Mutating a minibinder against Gallibacterium YgfZ

The target was a tRNA-modifying, YgfZ-like beta-barrel domain-containing protein from Gallibacterium: MSSLNNINGLAAKLNNYCVIEINGVDSQTFLQGQLTCDVVNMSANSSTLAAHCDPKGKVISLFRLIKFSAEQFWFVFDNSLLPLALQQLKKYAVFSKVTFVEKNLHIAAFSEDCLPNDLITDAEVTTTADKILVRVNAENDFYLLFSESEQAQSEQAEQWKWLNIVNGEPLFTAVAQGEFIPQALNLQHLEQAISFTKGCYIGQETIARAKYRGANKLAMFTLVADEIEAVEIGSSVQMALENGWRKTGTIINFAHYQQQTWLQVVLNKDVPPETPFRLAEDGAVYQLLENRFEEQ

The starting design was an 80-residue minibinder: GVDYSGMTEEEALNTIIAIHKDELAAAQAEAEVLDAAFEAAEARGDSEDVLDSLEEQADDIFQVISDNKIMIMLIRNYLQ

In silico complex, binder last:
């Protein structure tokens, strides 16, 4: 039962995203040893969220992985991640016959009601001569369209960001690179982003411990205030205590939508329900939304 | 170290794998010792500074474990 089902009217240019194409006979084998998801068992023409971690298990890049075949993949991610993401991929590709190419594409996000009529399809990934369409199933479904020509005229950046926040998908940027294990960003609850049954991949030891020993102390939460307030990504919040306020947590990203400020904040999992937050003295008071993911 | 003269490429790479396996086993043993130290410190009620220090050491050991596992995997995939 969706609380925010049927998002309508989204037709947004995604000017802050980029595409890296991974090609080569070794692409699937290489990515299987690098990514948190199970690349081998992905169907051709499918997609999932996935992470690439450093050897300590800290997320370096978070992206939508699109598998066209065992030899051709796309990473779609915030362009602030690109320098380190590409460096990390190339670092481990020494023995692999793969190439990494940045694609110069227009990227747009659509709700179903805004899709061009000629692109309506049941397929997860649809390729035409000049366009690629990816259907993303989430609590609130959306579509990504990749093309050499512009397909949406409006930024709608705040509505796009708000969609990701209500879907619980991290809006991951360079500010958070190398700071968190995937579970601190709730990736274990999203799509097939982490496989706990696949073979070896970089950083796996830390990530496996978080699942089986309960060592992860952090989770990403949504905070909402009924006013517009300036937000600094990467800064902390103030948590209400019985007698005062304590600086804690890390703001991952935010959206201003319908006269509200919505925050993604990594906090200690033990935060009491309904705890009030603020960004500064005399600032807005944020409500901590119920965590919709159950821990297993 | 190791003299690779007179070896095939496969023999030399398998020797490198064996070195990484030894390093991996040593790091895994060290991680077990550190896990026990963490549990003991926690049971004693040691300070957050002590627990944080042990967690930092664990991160370093996990990096060593991951680096060796990845190198073994990459070499094995190349040899296939």
């Amino acid at each position: 039962m969706s609380s925010l089902n049927n998002i309508n009217g989204l037709a947004a240019k995604l000017n802050n995203y980029c595409v890296i194409e991974i090609n080569g006979v070794d692409s699937q084998t290489f990515l299987q040893g690098q990514l948190t998801c199970d690349v081998v068992n992905m169907s051709a023409n499918s997609s999932t969220l996935a992470a690439h971690c450093d050897p300590k298990g800290k997320v370096i890049s978070l992206f939508r992985l699109i598998k066209f075949s065992a030899e051709q993949f796309w990473f779609v991610f915030d362009n602030s991640l690109l320098p380190l993401a590409l460096q990390q991929l190339k670092k481990y590709a020494v023995f692999s016959k793969v190439t990494f190419v940045e694609k110069n594409l227009h990227i747009a996000a659509f709700s179903e009601d805004c899709l061009p009529n000629d692109l309506i399809t049941d397929a997860e990934v649809t390729t035409t001569a000049d366009k690629i369409l990816v259907r993303v199933n989430a609590e609130n479904d959306f579509y990504l369209l990749f093309s050499e020509s512009e397909q949406a005229q409006s930024e709608q950046a705040e509505q796009w960001k708000w969609l990701n926040i209500v879907n619980g998908e991290p809006l991951f940027t360079a500010v958070a690179q190398g700071e968190f294990i995937p579970q601190a960003l709730n990736l274990q609850h999203l799509e097939q982003a982490i496989s706990f049954t696949k073979g070896c991949y970089i950083g796996q030891e830390t990530i496996a411990r978080a699942k089986y020993r309960g060592a992860n102390k952090l989770a990403m939460f949504t905070l909402v205030a009924d006013e517009i307030e300036a937000v600094e990504i990467g800064s902390s919040v103030q948590m209400a205590l019985e007698n005062g306020w304590r600086k804690t947590g890390t703001i991952i990203n935010f959206a201003h939508y319908q006269q509200q400020t919505w925050l993604q904040v990594v906090l200690n999992k033990d935060v009491p329900p309904e705890t009030p937050f603020r960004l500064a003295e005399d600032g807005a008071v944020y409500q901590l939304l119920e965590n919709r993911f159950e821990e297993q | 170290g190791v003299d690779y003269s007179g070896m095939t490429e496969e023999e030399a790479l398998n020797t490198i794998i064996a070195i990484h396996k030894d390093e991996l086993a040593a790091a895994q043993a060290e991680a077990e010792v550190l896990d026990a130290a963490f549990e003991a410190a926690e049971a004693r009620g040691d300070s957050e500074d002590v627990l944080d220090s042990l967690e930092e050491q664990a991160d370093d050991i996990f990096q060593v474990i991951s680096d060796n596992k990845i190198m073994i995997m990459l070499i094995r995939n190349y040899l296939q």

The target site combined basic residues (Lys56, Arg209, Arg213, Lys217), an acidic Glu205, loops at Pro55 and Cys200 to Gly203, and the aromatic Tyr92 and Phe95. The binder met it mainly with its second helix.

All structures and outcomes here were computed rather than measured. Each mutant was made from the incumbent, the best design so far, and its mutations were kept only if it ranked higher.

With phenylalanine 62 changed to tryptophan, the binder was predicted to bind less strongly. The phenylalanine, on the second helix, had rested against the target's Glu205, Thr206 and Arg209. The larger ring may not have fitted, but the mutant could not be placed reliably.

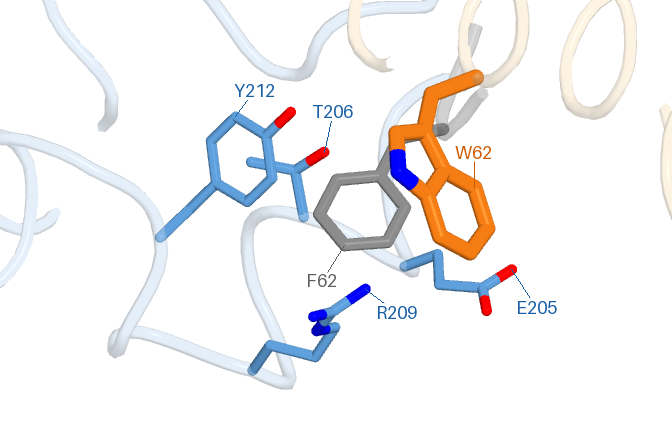
Phenylalanine 62 (gray) to tryptophan (orange), with target Glu205, Thr206, Arg209 and Tyr212 (blue). Here and below, any dashes link polar atoms that lie close in one sampled model; the description keeps to bonds found in a majority of the models.

The predicted effect of glutamine 63 to glycine was a large improvement, making this the incumbent. Glutamine had pressed against the target's Pro55 and Lys56, which glycine only grazed. Removing the side chain probably let the helix settle differently: the binder's Asp67 gained a hydrogen bond to target Tyr92 and its Leu13 reached target Phe95, while contacts with target Thr29 and Gly33 disappeared.

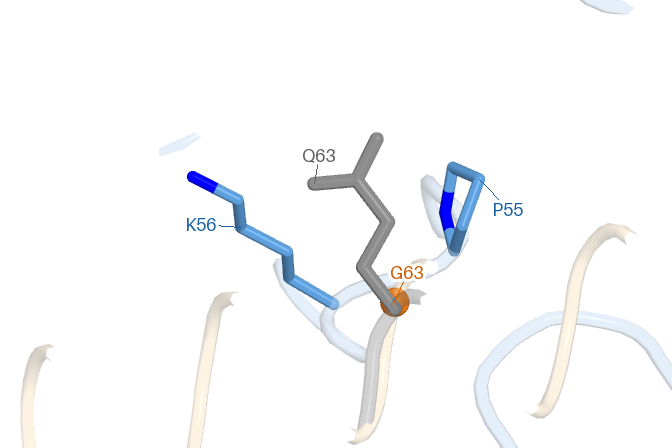
Glutamine 63 to glycine, with target Pro55 and Lys56.

Following aspartate 59 to threonine, modelled binding improved, and the mutation was kept. Aspartate had hardly engaged the target, whereas threonine lay against target Lys56, perhaps suiting its hydrocarbon stem. The binder's Glu48 and Asp52 also gained salt bridges to target Lys217.

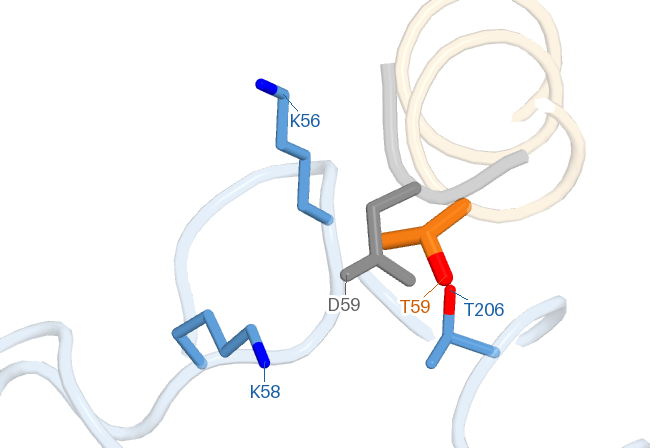
Aspartate 59 to threonine, with target Lys56, Lys58 and Thr206.

When phenylalanine 38 became tyrosine, the predicted complex was about as tight as before. This first-helix position lost its contact with target Arg213, which suggested that the contact contributed little.

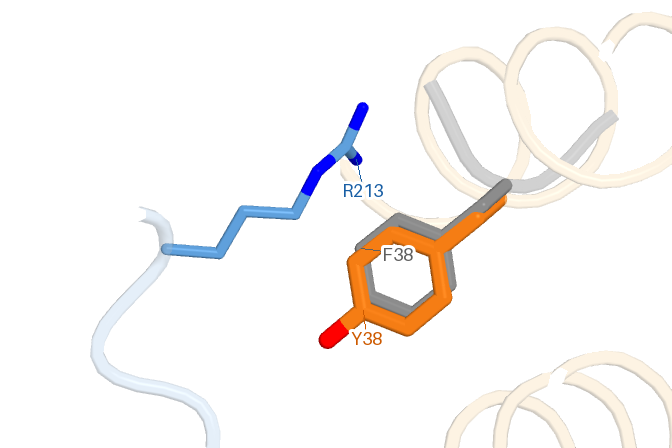
Phenylalanine 38 to tyrosine, with target Arg213.

Given both phenylalanine 62 to glutamate and tyrosine 78 to methionine, the binder was expected to bind less strongly. Glutamate added a hydrogen bond to target Thr206 and a salt bridge to target Arg209, while methionine kept tyrosine's contact with target Phe95. Replacing a ring with an acid beside target Glu205 may have outweighed those gains, but neither mutation was tested alone.

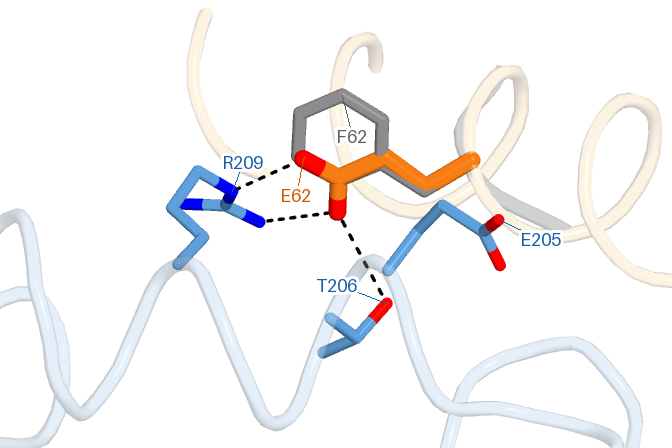
Phenylalanine 62 to glutamate, with target Glu205, Thr206 and Arg209.

The computed effect of glycine 63 to valine was a large drop in engagement. Valine restored contact with target Pro55 and Lys56, but the binder lost its salt bridges from Asp60 and Glu48 and its hydrogen bond from Asp67. Despite new contacts around target Tyr212, a side chain here seemed to push the helix out of its better position.

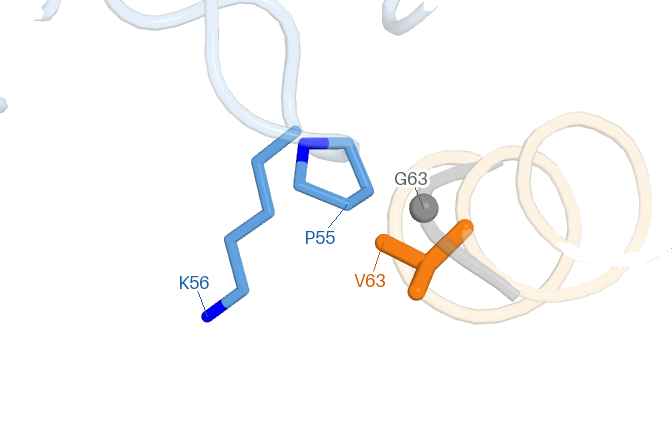
Glycine 63 to valine, with target Pro55 and Lys56.

Following isoleucine 70 to leucine, the complex showed impaired predicted binding. Isoleucine had lain along the target's Cys200, Tyr201 and Ile202. Leucine kept only the last, turning toward target Gly33 and Tyr92, so shape appeared to matter even at equal size.

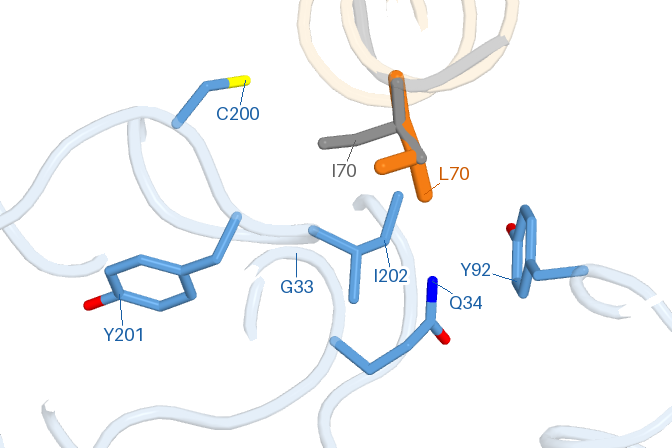
Isoleucine 70 to leucine, with target Gly33, Tyr92 and Cys200 to Ile202.

When serine 66 became leucine, the modelled complex was far weaker. Serine had tucked against target Pro55 and hydrogen-bonded to the backbone of target Gly203. Leucine was bulkier and lacked the hydroxyl, a likely explanation, though no dependable arrangement emerged to confirm it.

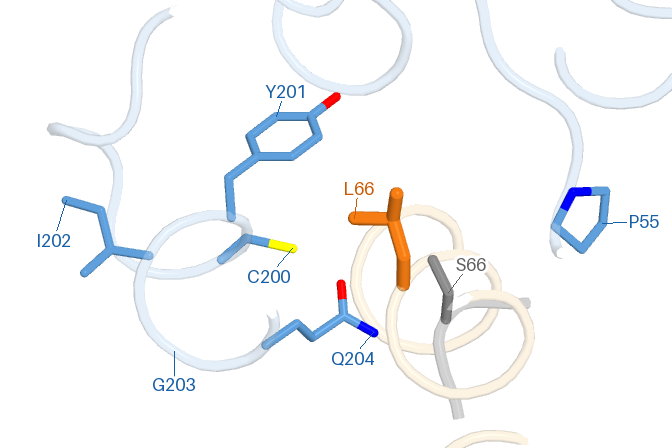
Serine 66 to leucine, with target Pro55 and Cys200 to Gln204.

With glutamate 55 changed to aspartate, the binder was predicted to bind about as strongly. The shorter acid traded a salt bridge with target Arg213 for one with target Arg209, apparently an even exchange.

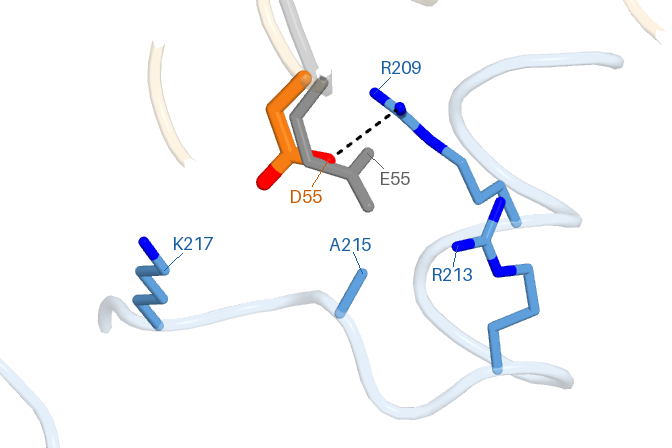
Glutamate 55 to aspartate, with target Arg209 and Arg213.

Methionine 71 to valine left computed engagement comparable to the incumbent's. Methionine had leaned on target Tyr92 and valine scarcely reached it, so that contact seemed dispensable.

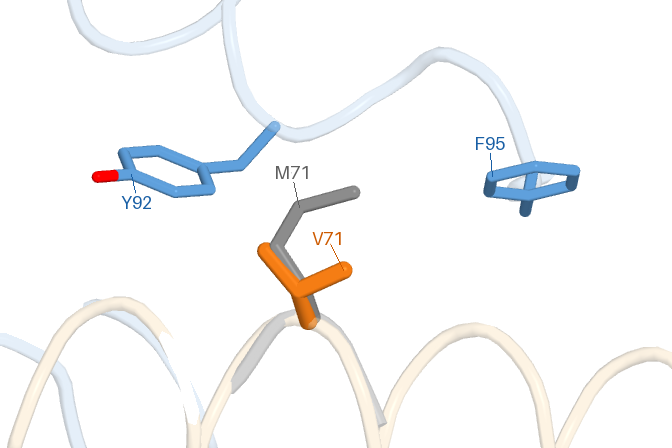
Methionine 71 to valine, with target Tyr92 and Phe95.

Following isoleucine 70 to tryptophan, predicted binding fell sharply. Tryptophan kept isoleucine's partners and added the target's Gly33, Gln34 and Tyr92, but binder Thr59 came off target Lys56. The large ring may have shifted the helix, though the contacts alone did not explain so large a loss.

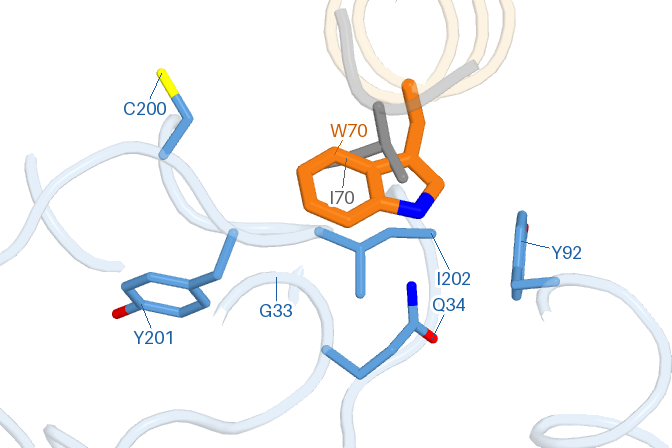
Isoleucine 70 to tryptophan, with target Gly33, Gln34, Tyr92 and Cys200 to Ile202.

When isoleucine 16 to methionine and alanine 31 to tyrosine were introduced together, the predicted complex was tighter, and both joined the incumbent. Neither first-helix position had held a lasting contact before. Now the tyrosine hydrogen-bonded to target Arg209, the methionine brushed target Phe95, and binder Phe62 regained contact with target Thr206. The hydrogen bond was a plausible contributor, but the two mutations' effects could not be separated.

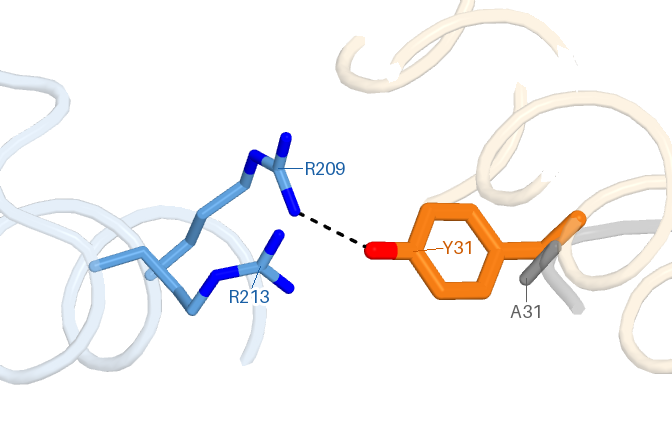
Alanine 31 to tyrosine, with target Arg209 and Arg213.

With serine 66 changed to tyrosine, the binder was expected to bind far less strongly. In this incumbent, serine hydrogen-bonded to both the target's Gly203 backbone and its Glu205. The mutant's placement was uncertain, but a hydroxyl at the end of a large ring presumably could not fit the same spot.

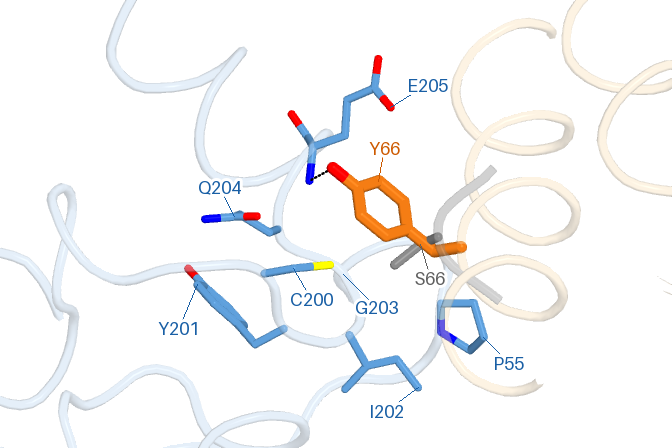
Serine 66 to tyrosine, with target Pro55, Gly203 and Glu205.

Methionine 71 to glutamine had little effect on predicted engagement. Glutamine stayed against target Tyr92 but let go of target Phe95, suggesting that this position tolerated a polar side chain.

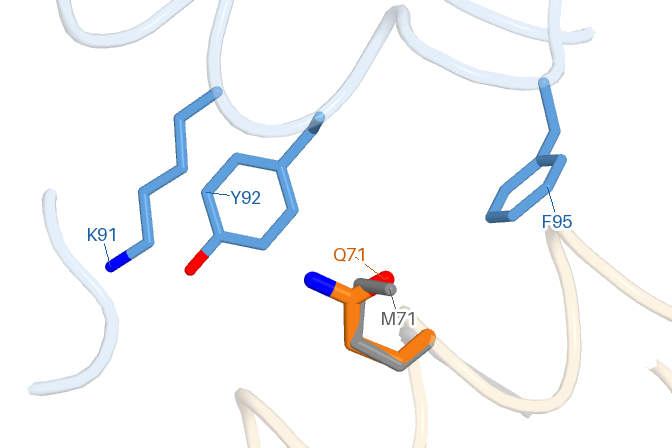
Methionine 71 to glutamine, with target Lys91, Tyr92 and Phe95.

Following aspartate 60 to glutamine and serine 66 to arginine, modelled binding was severely impaired, with no trustworthy structure for the complex. The pair removed both the acid that bridged to target Lys56 and the small hydroxyl beside target Gly203. The loss matched the other serine replacements, leaving the cost at position 60 unknown.

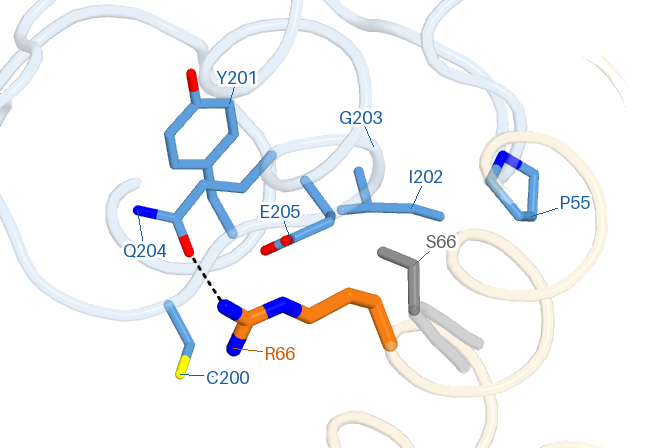
Serine 66 to arginine, with target Pro55, Gly203 and Glu205.

When glutamate 55 became alanine, the predicted complex was weaker. Glutamate had by now formed a salt bridge with target Arg209. Alanine made no lasting contact, and binder Asp35 lost its own bridge to that arginine. Since aspartate had been tolerated, charge probably mattered more than length.

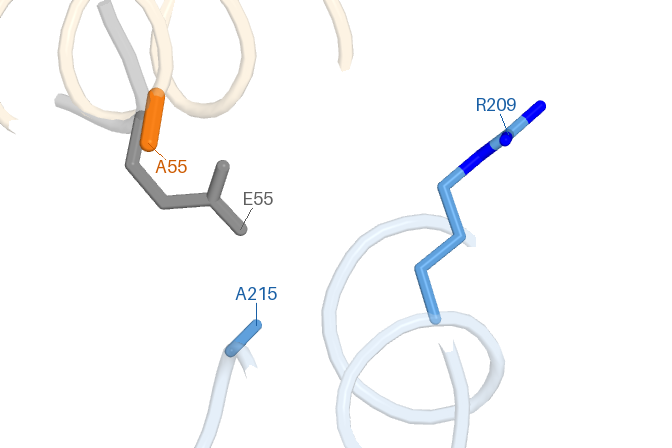
Glutamate 55 to alanine, with target Arg209 and Ala215.

Given isoleucine 70 to methionine and methionine 71 to tryptophan, the binder was predicted to bind about as strongly. The new methionine kept the target's Tyr201 and Ile202 and exchanged its Cys200 for Gly33 and Tyr92, while tryptophan spread across target Lys91, Tyr92 and Phe95. Both mutations may have been neutral, or one may have offset the other.

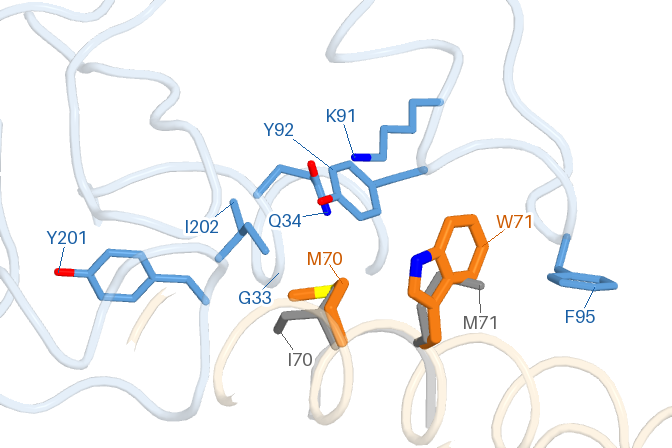
Isoleucine 70 to methionine and methionine 71 to tryptophan, with target Lys91, Tyr92, Phe95, Tyr201 and Ile202.

The best design carried Met16, Tyr31, Thr59 and Gly63, and ranked far above the start in predicted binding: GVDYSGMTEEEALNTMIAIHKDELAAAQAEYEVLDAAFEAAEARGDSEDVLDSLEEQATDIFGVISDNKIMIMLIRNYLQ

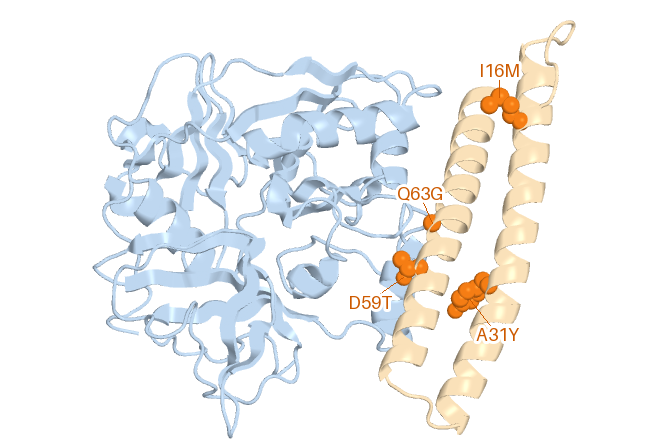
The final complex, with the target pale blue, the binder pale orange and the side chains that differ from the start as orange spheres.

Against this target, the predictions favored a binder helix with small residues facing target Pro55: glycine at 63, and serine at 66 to bond with the target backbone. Around them, they favored phenylalanine at 62 against the target's Glu205 to Arg209 stretch, isoleucine at 70 along its Cys200 to Ile202 loop, and threonine at 59 against its Lys56. They also favored an acid at 55, one of several binder acids paired with the target's arginines and lysines, and Met16 with Tyr31 on the binder's first helix. Binder position 71 accepted varied side chains, and 38 took either ring tried. The changes they disfavored were added bulk at 63 or 66, tryptophan at 62 or 70, leucine at 70 and loss of the charge at 55, even where the new side chain touched more of the target.